The target was MXAN_3551, a UPF0102 family protein from Myxococcus xanthus, and the binder was a nanobody (VHH).

Target sequence: MRRAAPAERREYGNAGEEAAVRFLEAQGWRVRDRNWTCRFGELDVVAERDDLVCFVEVRMRSTATWGDPSHSVSFAKQRRVVKAALRYLFAHDLRGRMFRFDVISVVGRGERATVDHIPGAFDAGM

Starting nanobody: EVQLVESGGGLVQPGGSLTLSCAASGFTFSNYIMAWYRQAPGKKRELVAFINNDGWIFYMDSVKGRFTISRDNAKNSVYLQMNSLRAEDTAVYYCAAIRGVYFRISWGQGTLVTVSS

Folding the sequences together gives this model.
């Protein structure tokens, strides 16, 4: 008698990034890449829907009740993301596509985590 | 409609210098990242340098110290001063403009730089 083992799935990335990806997929996005890096910076999630390619920065918070605007990305981080995105475009031959930079804030942990999506969180040219 | 016209390409000896220009029209220039990309035959286009309006400048490692990007908002123009040119700098150089929350990259038609003895 043969025994078949269940396929074991490897998960990469952290729990917050997984929540962001599930949210994006539920909203109809296809995830192209995660944790893409180059010498100039890194991209947390790259997703596409129709003609739009979206560079998504994922932020983690323990609670919804604290502190700074939860969706802000520091100026220095925005610049690193823009540098990486400009290289990503070329490396993946995405000329002619429409692009946008988003933030996803993940609040809490586990199945009770909430996801807050800010489309167009920052301008490429500023 | 964004229009970008590159000029200043040509044949130059190794160690020589060349200045590329990109004239822009059809948009408010001051809010754009202006970039130079290059593409050698048979290779992928690569980012060379960019500049935004408030002085944020980037250079790829292989050109740092040899190339200088600058902009003149009054003339809607961006420049690439290329010094100490090497054979590997031979490529078609493209001007690109990037701006906005939703954006496409606007490209010029390119100008050829040949570095050869």
């Amino acid at each position: 008698m043969r025994r078949a083992a269940p396929a074991e799935r490897r998960e990469y990335g952290n729990a917050g990034e997984e929540a962001a990806v599930r949210f994006l997929e539920a909203q109809g996005w296809r995830v192209r890449d995660r944790n893409w890096t180059c010498r100039f910076g890194e991209l947390d999630v790259v997703a596409e829907r129709d003609d739009l390619v979206c560079f998504v920065e994922v932020r983690m918070r323990s609670t919804a009740t604290w502190g700074d605007p939860s969706h802000s990305v520091s100026f220095a981080k925005q610049r690193r993301v823009v540098k990486a995105a400009l290289r990503y475009l070329f490396a993946h031959d995405l000329r002619g596509r429409m692009f946008r930079f988003d933030v996803i804030s993940v609040v809490g942990r586990g199945e009770r985590a909430t996801v807050d999506h800010i489309p167009g969180a920052f301008d490429a040219g500023m | 409609e964004v229009q970008l016209v590159e000029s200043g390409g040509g044949l130059v000896q190794p160690g020589g210098s060349l200045t590329l220009s990109c004239a822009a029209s059809g948009f408010t220039f001051s809010n754009y990242i202006m970039a130079w990309y290059r593409q050698a035959p048979g290779k992928k286009r690569e980012l060379v340098a960019f500049i935004n309006n408030d002085g944020w400048i980037f250079y790829m490692d292989s050109v740092k110290g040899r190339f200088t990007i600058s902009r003149d908002n009054a003339k809607n123009s961006v420049y690439l001063q290329m010094n100490s040119l090497r054979a590997e700098d031979t490529a078609v150089y493209y001007c690109a403009a990037i701006r906005g929350v939703y954006f496409r990259i606007s490209w010029g038609q390119g100008t050829l730089v040949t570095v050869s003895s």

The site on the target combined a helix running through Arg79, Lys83, Leu86 and Phe90, a strand from Met98 to Phe101, and the C-terminal stretch from Gly120 to Met126. Loop residues including Arg39, Phe40 and Arg95 completed it. Residues are numbered sequentially along each chain, without an antibody numbering scheme.

All structures and effects described here were computed, and none was measured experimentally. Each mutant was built on and ranked against the current lead, which at first was the starting nanobody. Substitutions always refer to the binder.

## Mutant 1: Phe103Gly

Phe103 in CDR3 lay against target Phe99, Phe101 and Ala124, and its backbone hydrogen-bonded to that of Phe99. Replacing it with glycine was predicted to destabilize the complex. Only the backbone bond survived at this position, so lost packing or added flexibility was the likely cost.

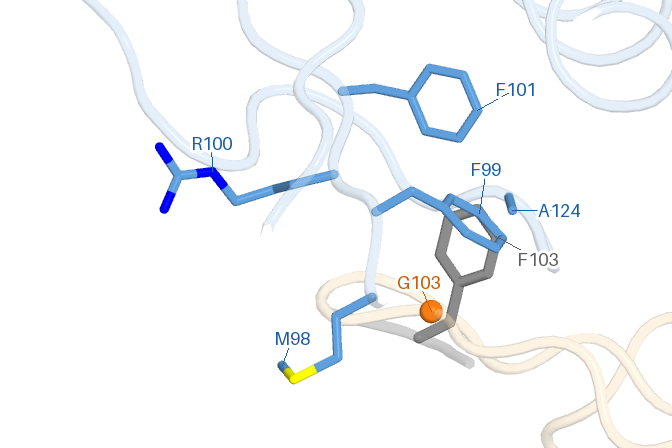
Phe103Gly beside target Phe99, Phe101 and Ala124, with the old side chain gray, the new residue orange and the target blue. The close-ups each come from a single predicted structure, whose polar contacts are dashed; some don't hold up in repeat predictions, and the text doesn't count them.

## Mutant 2: Ile33Trp

Ile33 in CDR1 touched target Gly125. With tryptophan there, the prediction was a less stable complex. The indole reached target Val82, Phe101, Ala124 and Met126, but binder Gly100 lost its hydrogen bonds to target Asp123 and Ala124. The large ring may have crowded the C-terminal stretch away from CDR3.

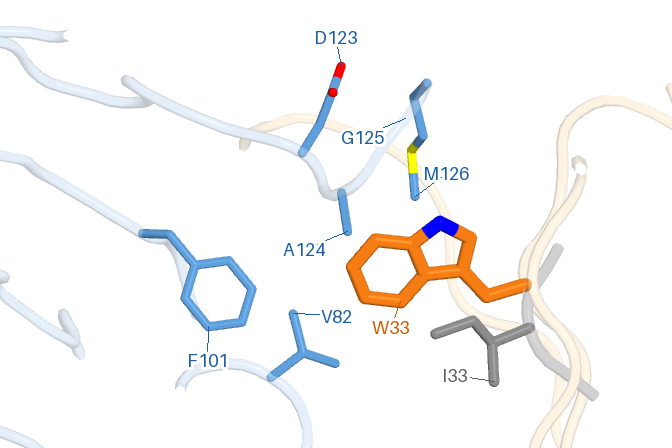
Ile33Trp among target Val82, Phe101, Ala124 and Met126.

## Mutant 3: Val101His

Val101 in CDR3 rested on target Gly120 and Asp123. Histidine left predicted stability essentially unchanged, and the current lead stayed. His101 hydrogen-bonded to the target's Gly120 backbone and touched Phe122 and Asp123, while binder Arg99 gained a salt bridge to that aspartate. Losses elsewhere, including the hydrogen bond from binder Tyr102 to target Arg100, may have offset these gains.

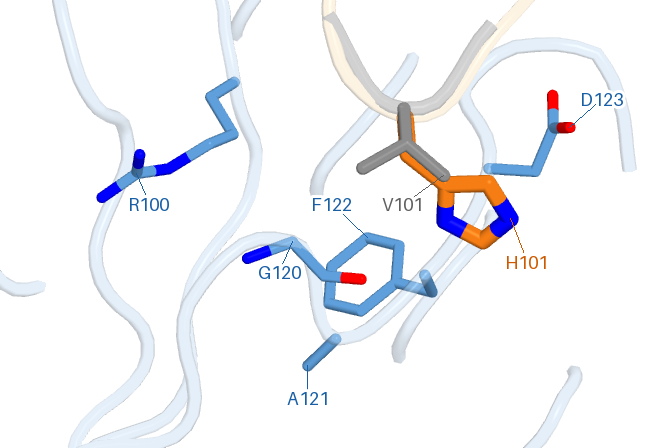
Val101His near target Gly120, Phe122 and Asp123.

## Mutant 4: Ile33Asn/Gly100Trp/Tyr102Ala

Ile33 met target Gly125, and the Gly100 backbone bonded to target Asp123 and Ala124. Tyr102 covered target Leu52, Met98 and Arg100, hydrogen-bonding to the last. Together, the substitutions were predicted to destabilize the complex severely. No reliable binding geometry emerged, so contacts could not explain the result, although removing packing groups while adding bulk at a glycine was plausibly disruptive.

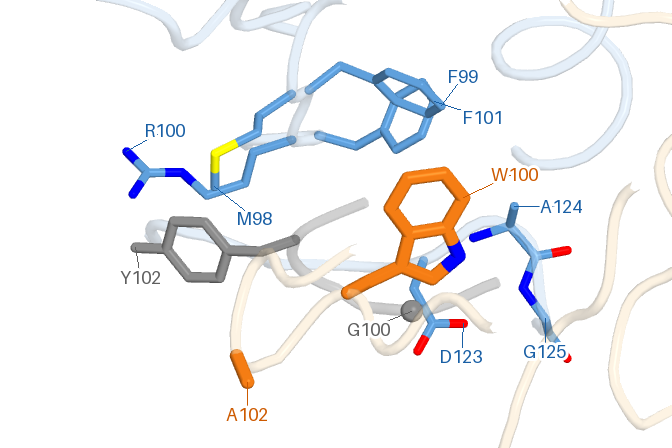
Gly100Trp and Tyr102Ala with target Met98, Arg100, Asp123 and Ala124.

## Mutant 5: Ile33Leu

Ile33, in contact with target Gly125, was exchanged for its isomer. Leucine was predicted to stabilize the complex, and this mutant became the current lead. Leu33 still touched target Gly125 and now reached Leu86 as well, while binder Met60 and Asp61 settled against target Phe40. Moving the branch point outward probably let the side chain span the helix and C-terminal stretch without extra bulk.

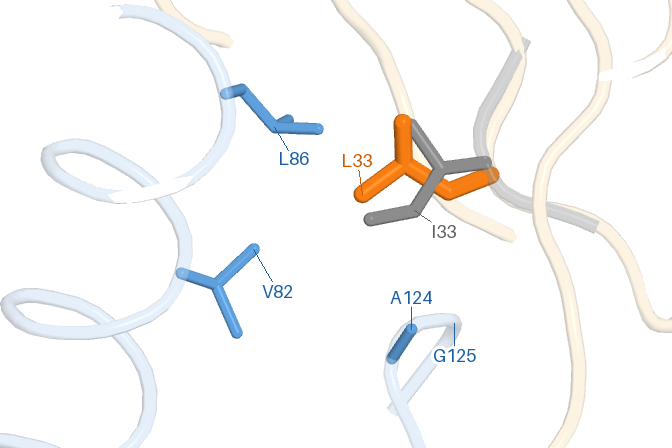
Ile33Leu with target Val82, Leu86, Ala124 and Gly125.

## Mutant 6: Phe103Gly

In the Leu33 background, Phe103 still contacted target Phe99, Phe101 and Ala124. Glycine was again predicted to be destabilizing. The backbone bond to target Phe99 persisted, but binder Leu33 lost touch with target Leu86 and Gly125, suggesting that position 103 also supported neighboring packing.

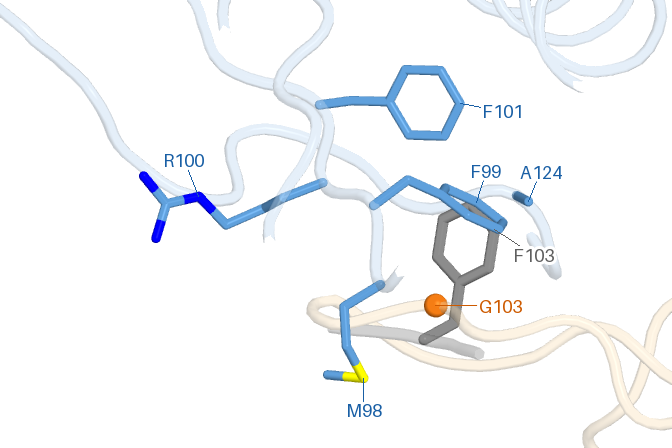
Phe103Gly opposite target Met98 to Phe101 and Ala124.

## Mutant 7: Val101Leu/Phe103Ile/Ile105Leu

Along CDR3, Val101 touched target Gly120, Phe103 sat against target Phe99, Phe101 and Ala124, and Ile105 met target Leu89. These hydrophobic exchanges lowered the predicted stability of the complex. Leu101 added target Asp123, and Leu105 added target Phe90 and a backbone bond to Arg97, but Ile103 retained only target Phe99. Binder Gly100 also lost its bond to target Asp123. The losses apparently outweighed the gains, though no single substitution could be blamed.

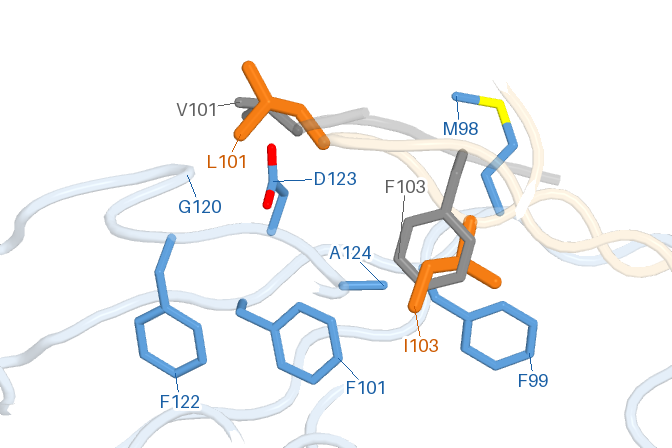
Phe103Ile and Val101Leu near target Phe99, Phe101, Gly120 and Asp123.

## Mutant 8: Trp56Ser

Trp56 in CDR2 spread across target Arg79, Val82, Lys83 and Met126. A large destabilization was predicted when it became serine. Ser56 only grazed target Arg79, and binder Leu33 lost target Gly125. In this background, the indole probably supplied packing on the helix that a small polar group could not replace.

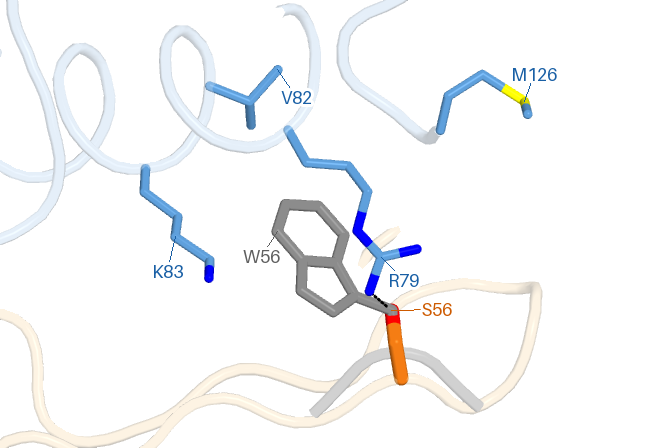
Trp56Ser facing target Arg79, Val82, Lys83 and Met126.

## Mutant 9: Phe58Tyr/Gly100Arg/Ile105Gly

Phe58 in CDR2 leaned on target Phe40 and Lys83, Gly100 bonded to target Asp123 and Ala124, and Ile105 touched target Leu89. The combination was predicted to destabilize the complex strongly. The nanobody shifted, with Tyr58 hydrogen-bonding to target Arg87, Arg100 forming a salt bridge with target Asp123, and Gly105 bonding to the target's Arg97 backbone. These polar contacts seemingly did not repay the lost backbone bonds at position 100 and packing at 105.

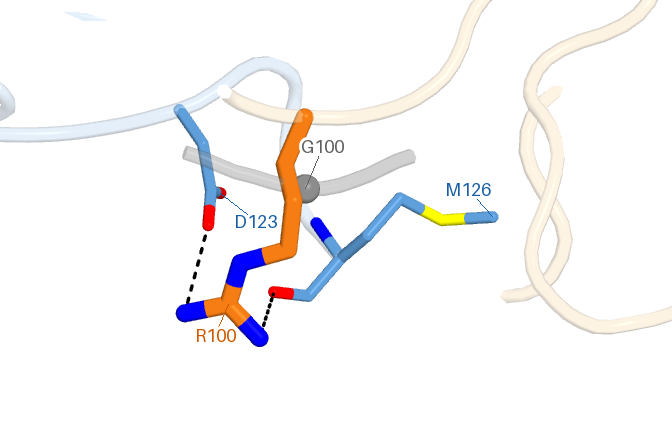
Gly100Arg beside target Asp123 and Met126.

## Mutant 10: Leu33Tyr

Leu33 bridged target Leu86 and Gly125. Tyrosine made the modelled complex far less stable, and the nanobody could not be placed with confidence. A rigid ring may have fitted poorly here, but size alone was not the explanation, since the larger tryptophan had still allowed a defined interface.

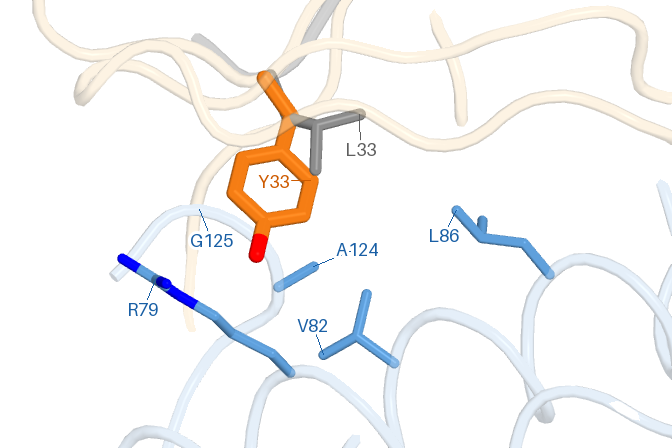
Leu33Tyr with target Val82, Leu86, Ala124 and Gly125.

## Mutant 11: Trp56Ala

Trp56, lying over target Arg79, Val82, Lys83 and Met126, was shortened to alanine. This was predicted to destabilize the complex, though less than serine had. Ala56 scarcely reached target Arg79, but binder Asn52 gained contact with target Met126, and binder Asn53 made a backbone bond to target Gly125. Those adjustments may have softened the loss.

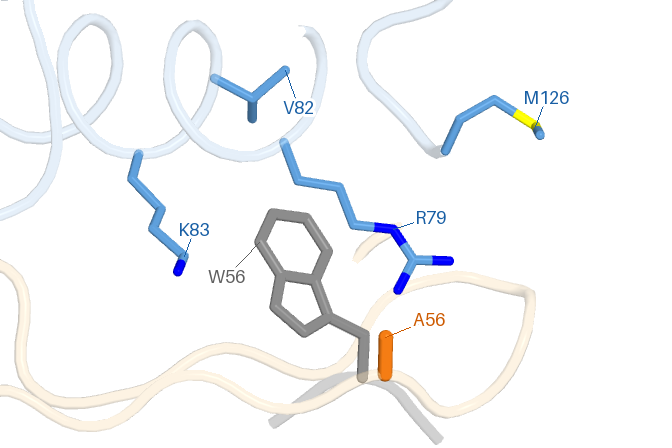
Trp56Ala facing target Arg79, Val82, Lys83 and Met126.

## Mutant 12: Asn52Ser/Trp56Ile/Phe58Tyr

In CDR2, Asn52 only brushed target Arg79, Gly125 and Met126, Trp56 covered the target helix and Met126, and Phe58 touched target Phe40 and Lys83. The predicted effect of changing them together was destabilizing. Ser52 met target Met126 and Tyr58 bonded to target Arg87, but Ile56 kept only target Arg79. Reduced coverage of the helix was a plausible cause, although it was not isolated.

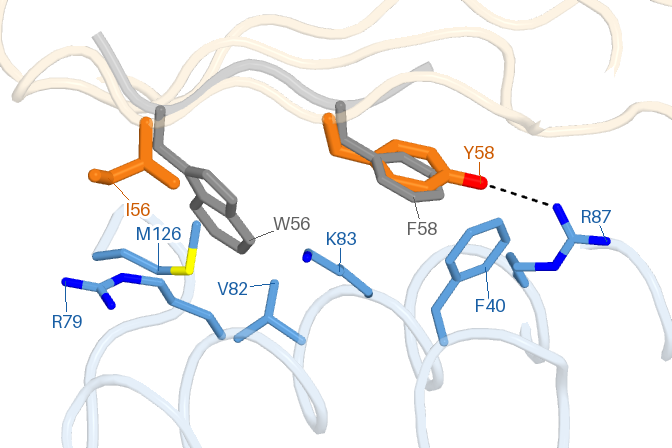
Trp56Ile and Phe58Tyr with target Phe40, Arg79, Lys83 and Arg87.

## Mutant 13: Asn52Arg

Asn52, at the fringe of target Arg79, Gly125 and Met126, was lengthened to arginine. The substitution was predicted to stabilize the complex and joined Leu33 in the current lead. Arg52 lay along target Gly125 and Met126 and hydrogen-bonded to the Ala124 backbone. Its reach apparently outweighed both the nearby positive charge of target Arg79 and the contacts that binder Gly100 and Phe103 lost with target Ala124.

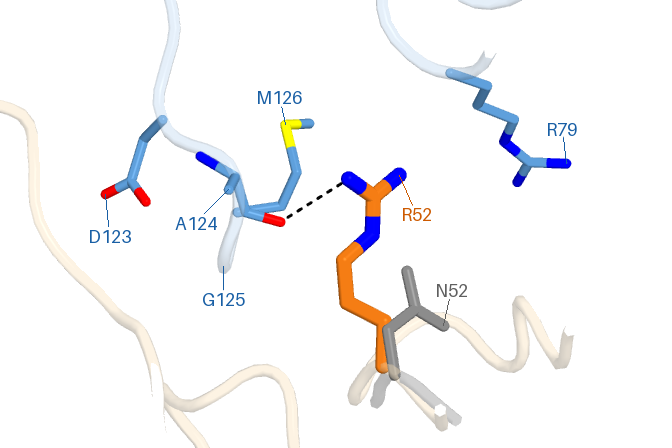
Asn52Arg near target Arg79, Ala124, Gly125 and Met126.

## Mutant 14: Asn31Ser/Asp54Gly/Val101Tyr

Asn31 in CDR1 skimmed target Gly125, Asp54 in CDR2 formed a salt bridge with target Arg79, and Val101 touched target Arg100 and Gly120. This set was predicted to destabilize the complex. Ser31 stayed peripheral, Tyr101 lay on target Gly120, Phe122 and Asp123, and Gly54 made no lasting contact. Losing the salt bridge may have mattered, particularly with binder Arg52 close to the same target arginine.

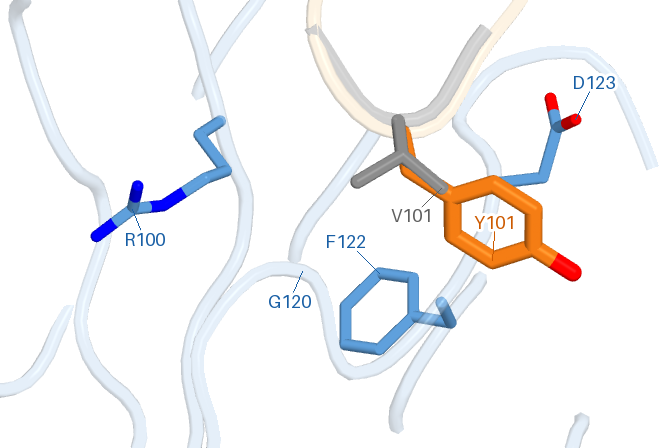
Val101Tyr among target Arg100, Gly120, Phe122 and Asp123.

## Mutant 15: Trp56Ser/Arg99Gly/Phe103Ala

Trp56 contacted target Arg79, Val82 and Lys83, Arg99 in CDR3 hardly reached target Asp123, and Phe103 rested on target Phe99 and Phe101. Jointly, the substitutions were predicted to stabilize the complex, and all were carried into the current lead.

Ser56 and Gly99 made only glancing contacts, while Ala103 kept both packing and the backbone bond with target Phe99. Binder Leu33 regained target Gly125, and binder Arg52 now lay against target Arg79. Since Trp56Ser alone had been very costly earlier, context evidently mattered. Arg52 may have taken over part of the indole's role, or Gly99 may have relaxed CDR3, but the contacts did not settle the cause.

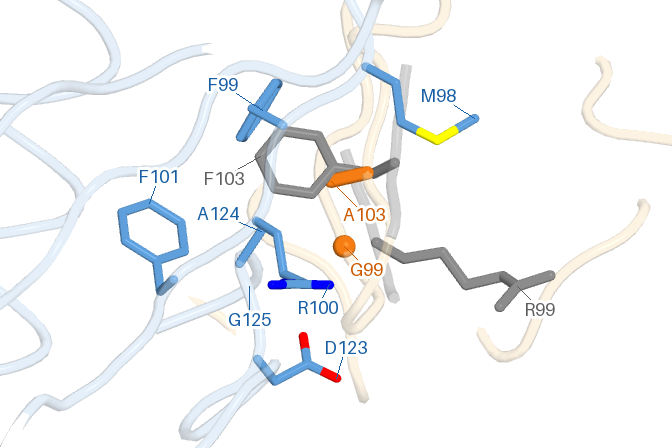
Phe103Ala and Arg99Gly with target Phe99, Phe101 and Asp123 to Gly125.

## Mutant 16: Leu33Arg

Leu33 once more spanned target Leu86 and Gly125. Predicted stability fell sharply with arginine, and no dependable arrangement of the complex was found. A long, charged side chain was probably ill suited to this compact, largely nonpolar spot.

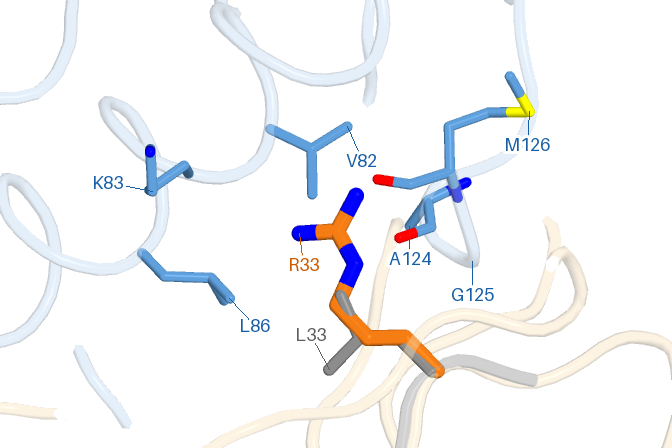
Leu33Arg, overlaid on the earlier design's pose, near target Val82, Lys83, Leu86 and Gly125.

## Mutant 17: Val101Lys/Ala103Gly/Arg104Lys

Val101 touched target Arg100 and Gly120, Ala103 met target Phe99, and Arg104 lay on target Met98 while bonding to the Gly96 backbone. These substitutions were predicted to destabilize the complex greatly. Lys101 made only marginal contacts, Gly103 kept just its backbone bond, and Lys104 retained the packing without the hydrogen bond. A looser hold on the strand, perhaps with repulsion between binder Lys101 and target Arg100, was the likely explanation.

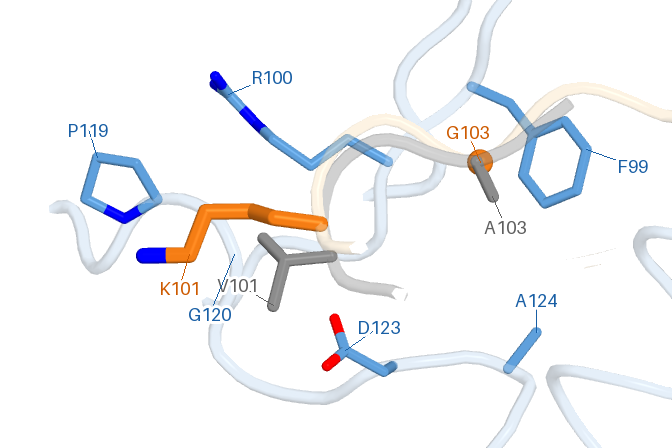
Val101Lys and Ala103Gly near target Phe99, Arg100, Gly120 and Asp123.

## Mutant 18: Asn53Arg

Asn53 in CDR2 shared a backbone hydrogen bond with target Gly125. Arginine was predicted to be about neutral and was not retained. Arg53 lacked that bond and only skirted target Asp123, Gly125 and Met126, which suggested that this position contributed little.

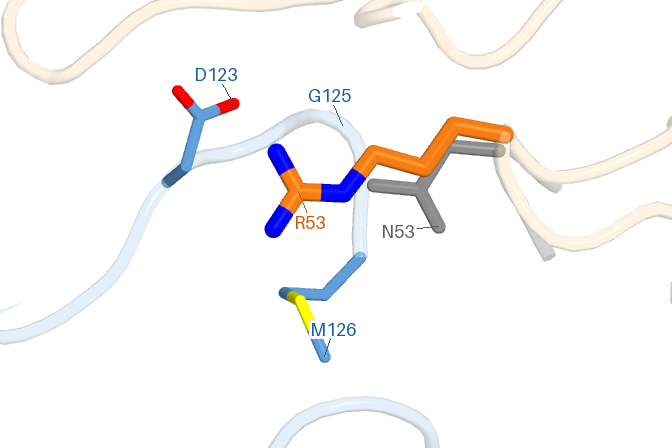
Asn53Arg beside target Asp123, Gly125 and Met126.

## The resulting design and the target's preferences

The highest-ranked design was mutant 15, which differed from the start by Ile33Leu/Asn52Arg/Trp56Ser/Arg99Gly/Phe103Ala. Its interface was modelled with confidence, and its complex was predicted to be far more stable than the starting one.

Final nanobody: EVQLVESGGGLVQPGGSLTLSCAASGFTFSNYLMAWYRQAPGKKRELVAFIRNDGSIFYMDSVKGRFTISRDNAKNSVYLQMNSLRAEDTAVYYCAAIGGVYARISWGQGTLVTVSS

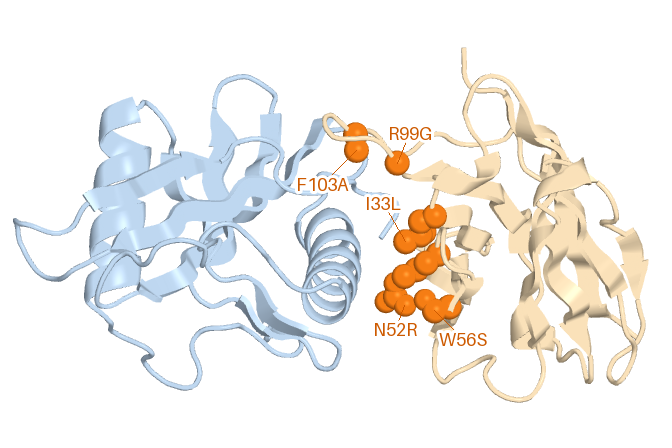
The whole final complex, with the target pale blue, the binder pale orange and side chains that differ from the start as orange spheres.

The predictions most clearly favored leucine at binder position 33, between target Leu86 and Gly125, and arginine at 52, long enough to reach target Arg79 and Met126. Each was supported by a single substitution.

They also favored a CDR3 held closely along the target's strand and C-terminal stretch. Binder Gly100 and Ala103 supplied backbone hydrogen bonds, Tyr102 and Arg104 combined packing with hydrogen bonding, and Ile98, Val101 and Ile105 added aliphatic contacts. Binder aromatics Tyr37, Phe50, Phe58 and Trp107 covered the helix, while binder Asp54 and Asp61 paired with target Arg79 and Arg39, respectively. Most of these roles were inferred from structures or combined substitutions.

The predictions disfavored aromatic residues or arginine at binder position 33, glycine at 103, and combinations that put a large side chain at 100. Small residues at 56 were disfavored when introduced alone, and serine was favored only alongside Arg52, Gly99 and Ala103, so those residues are best treated as a set.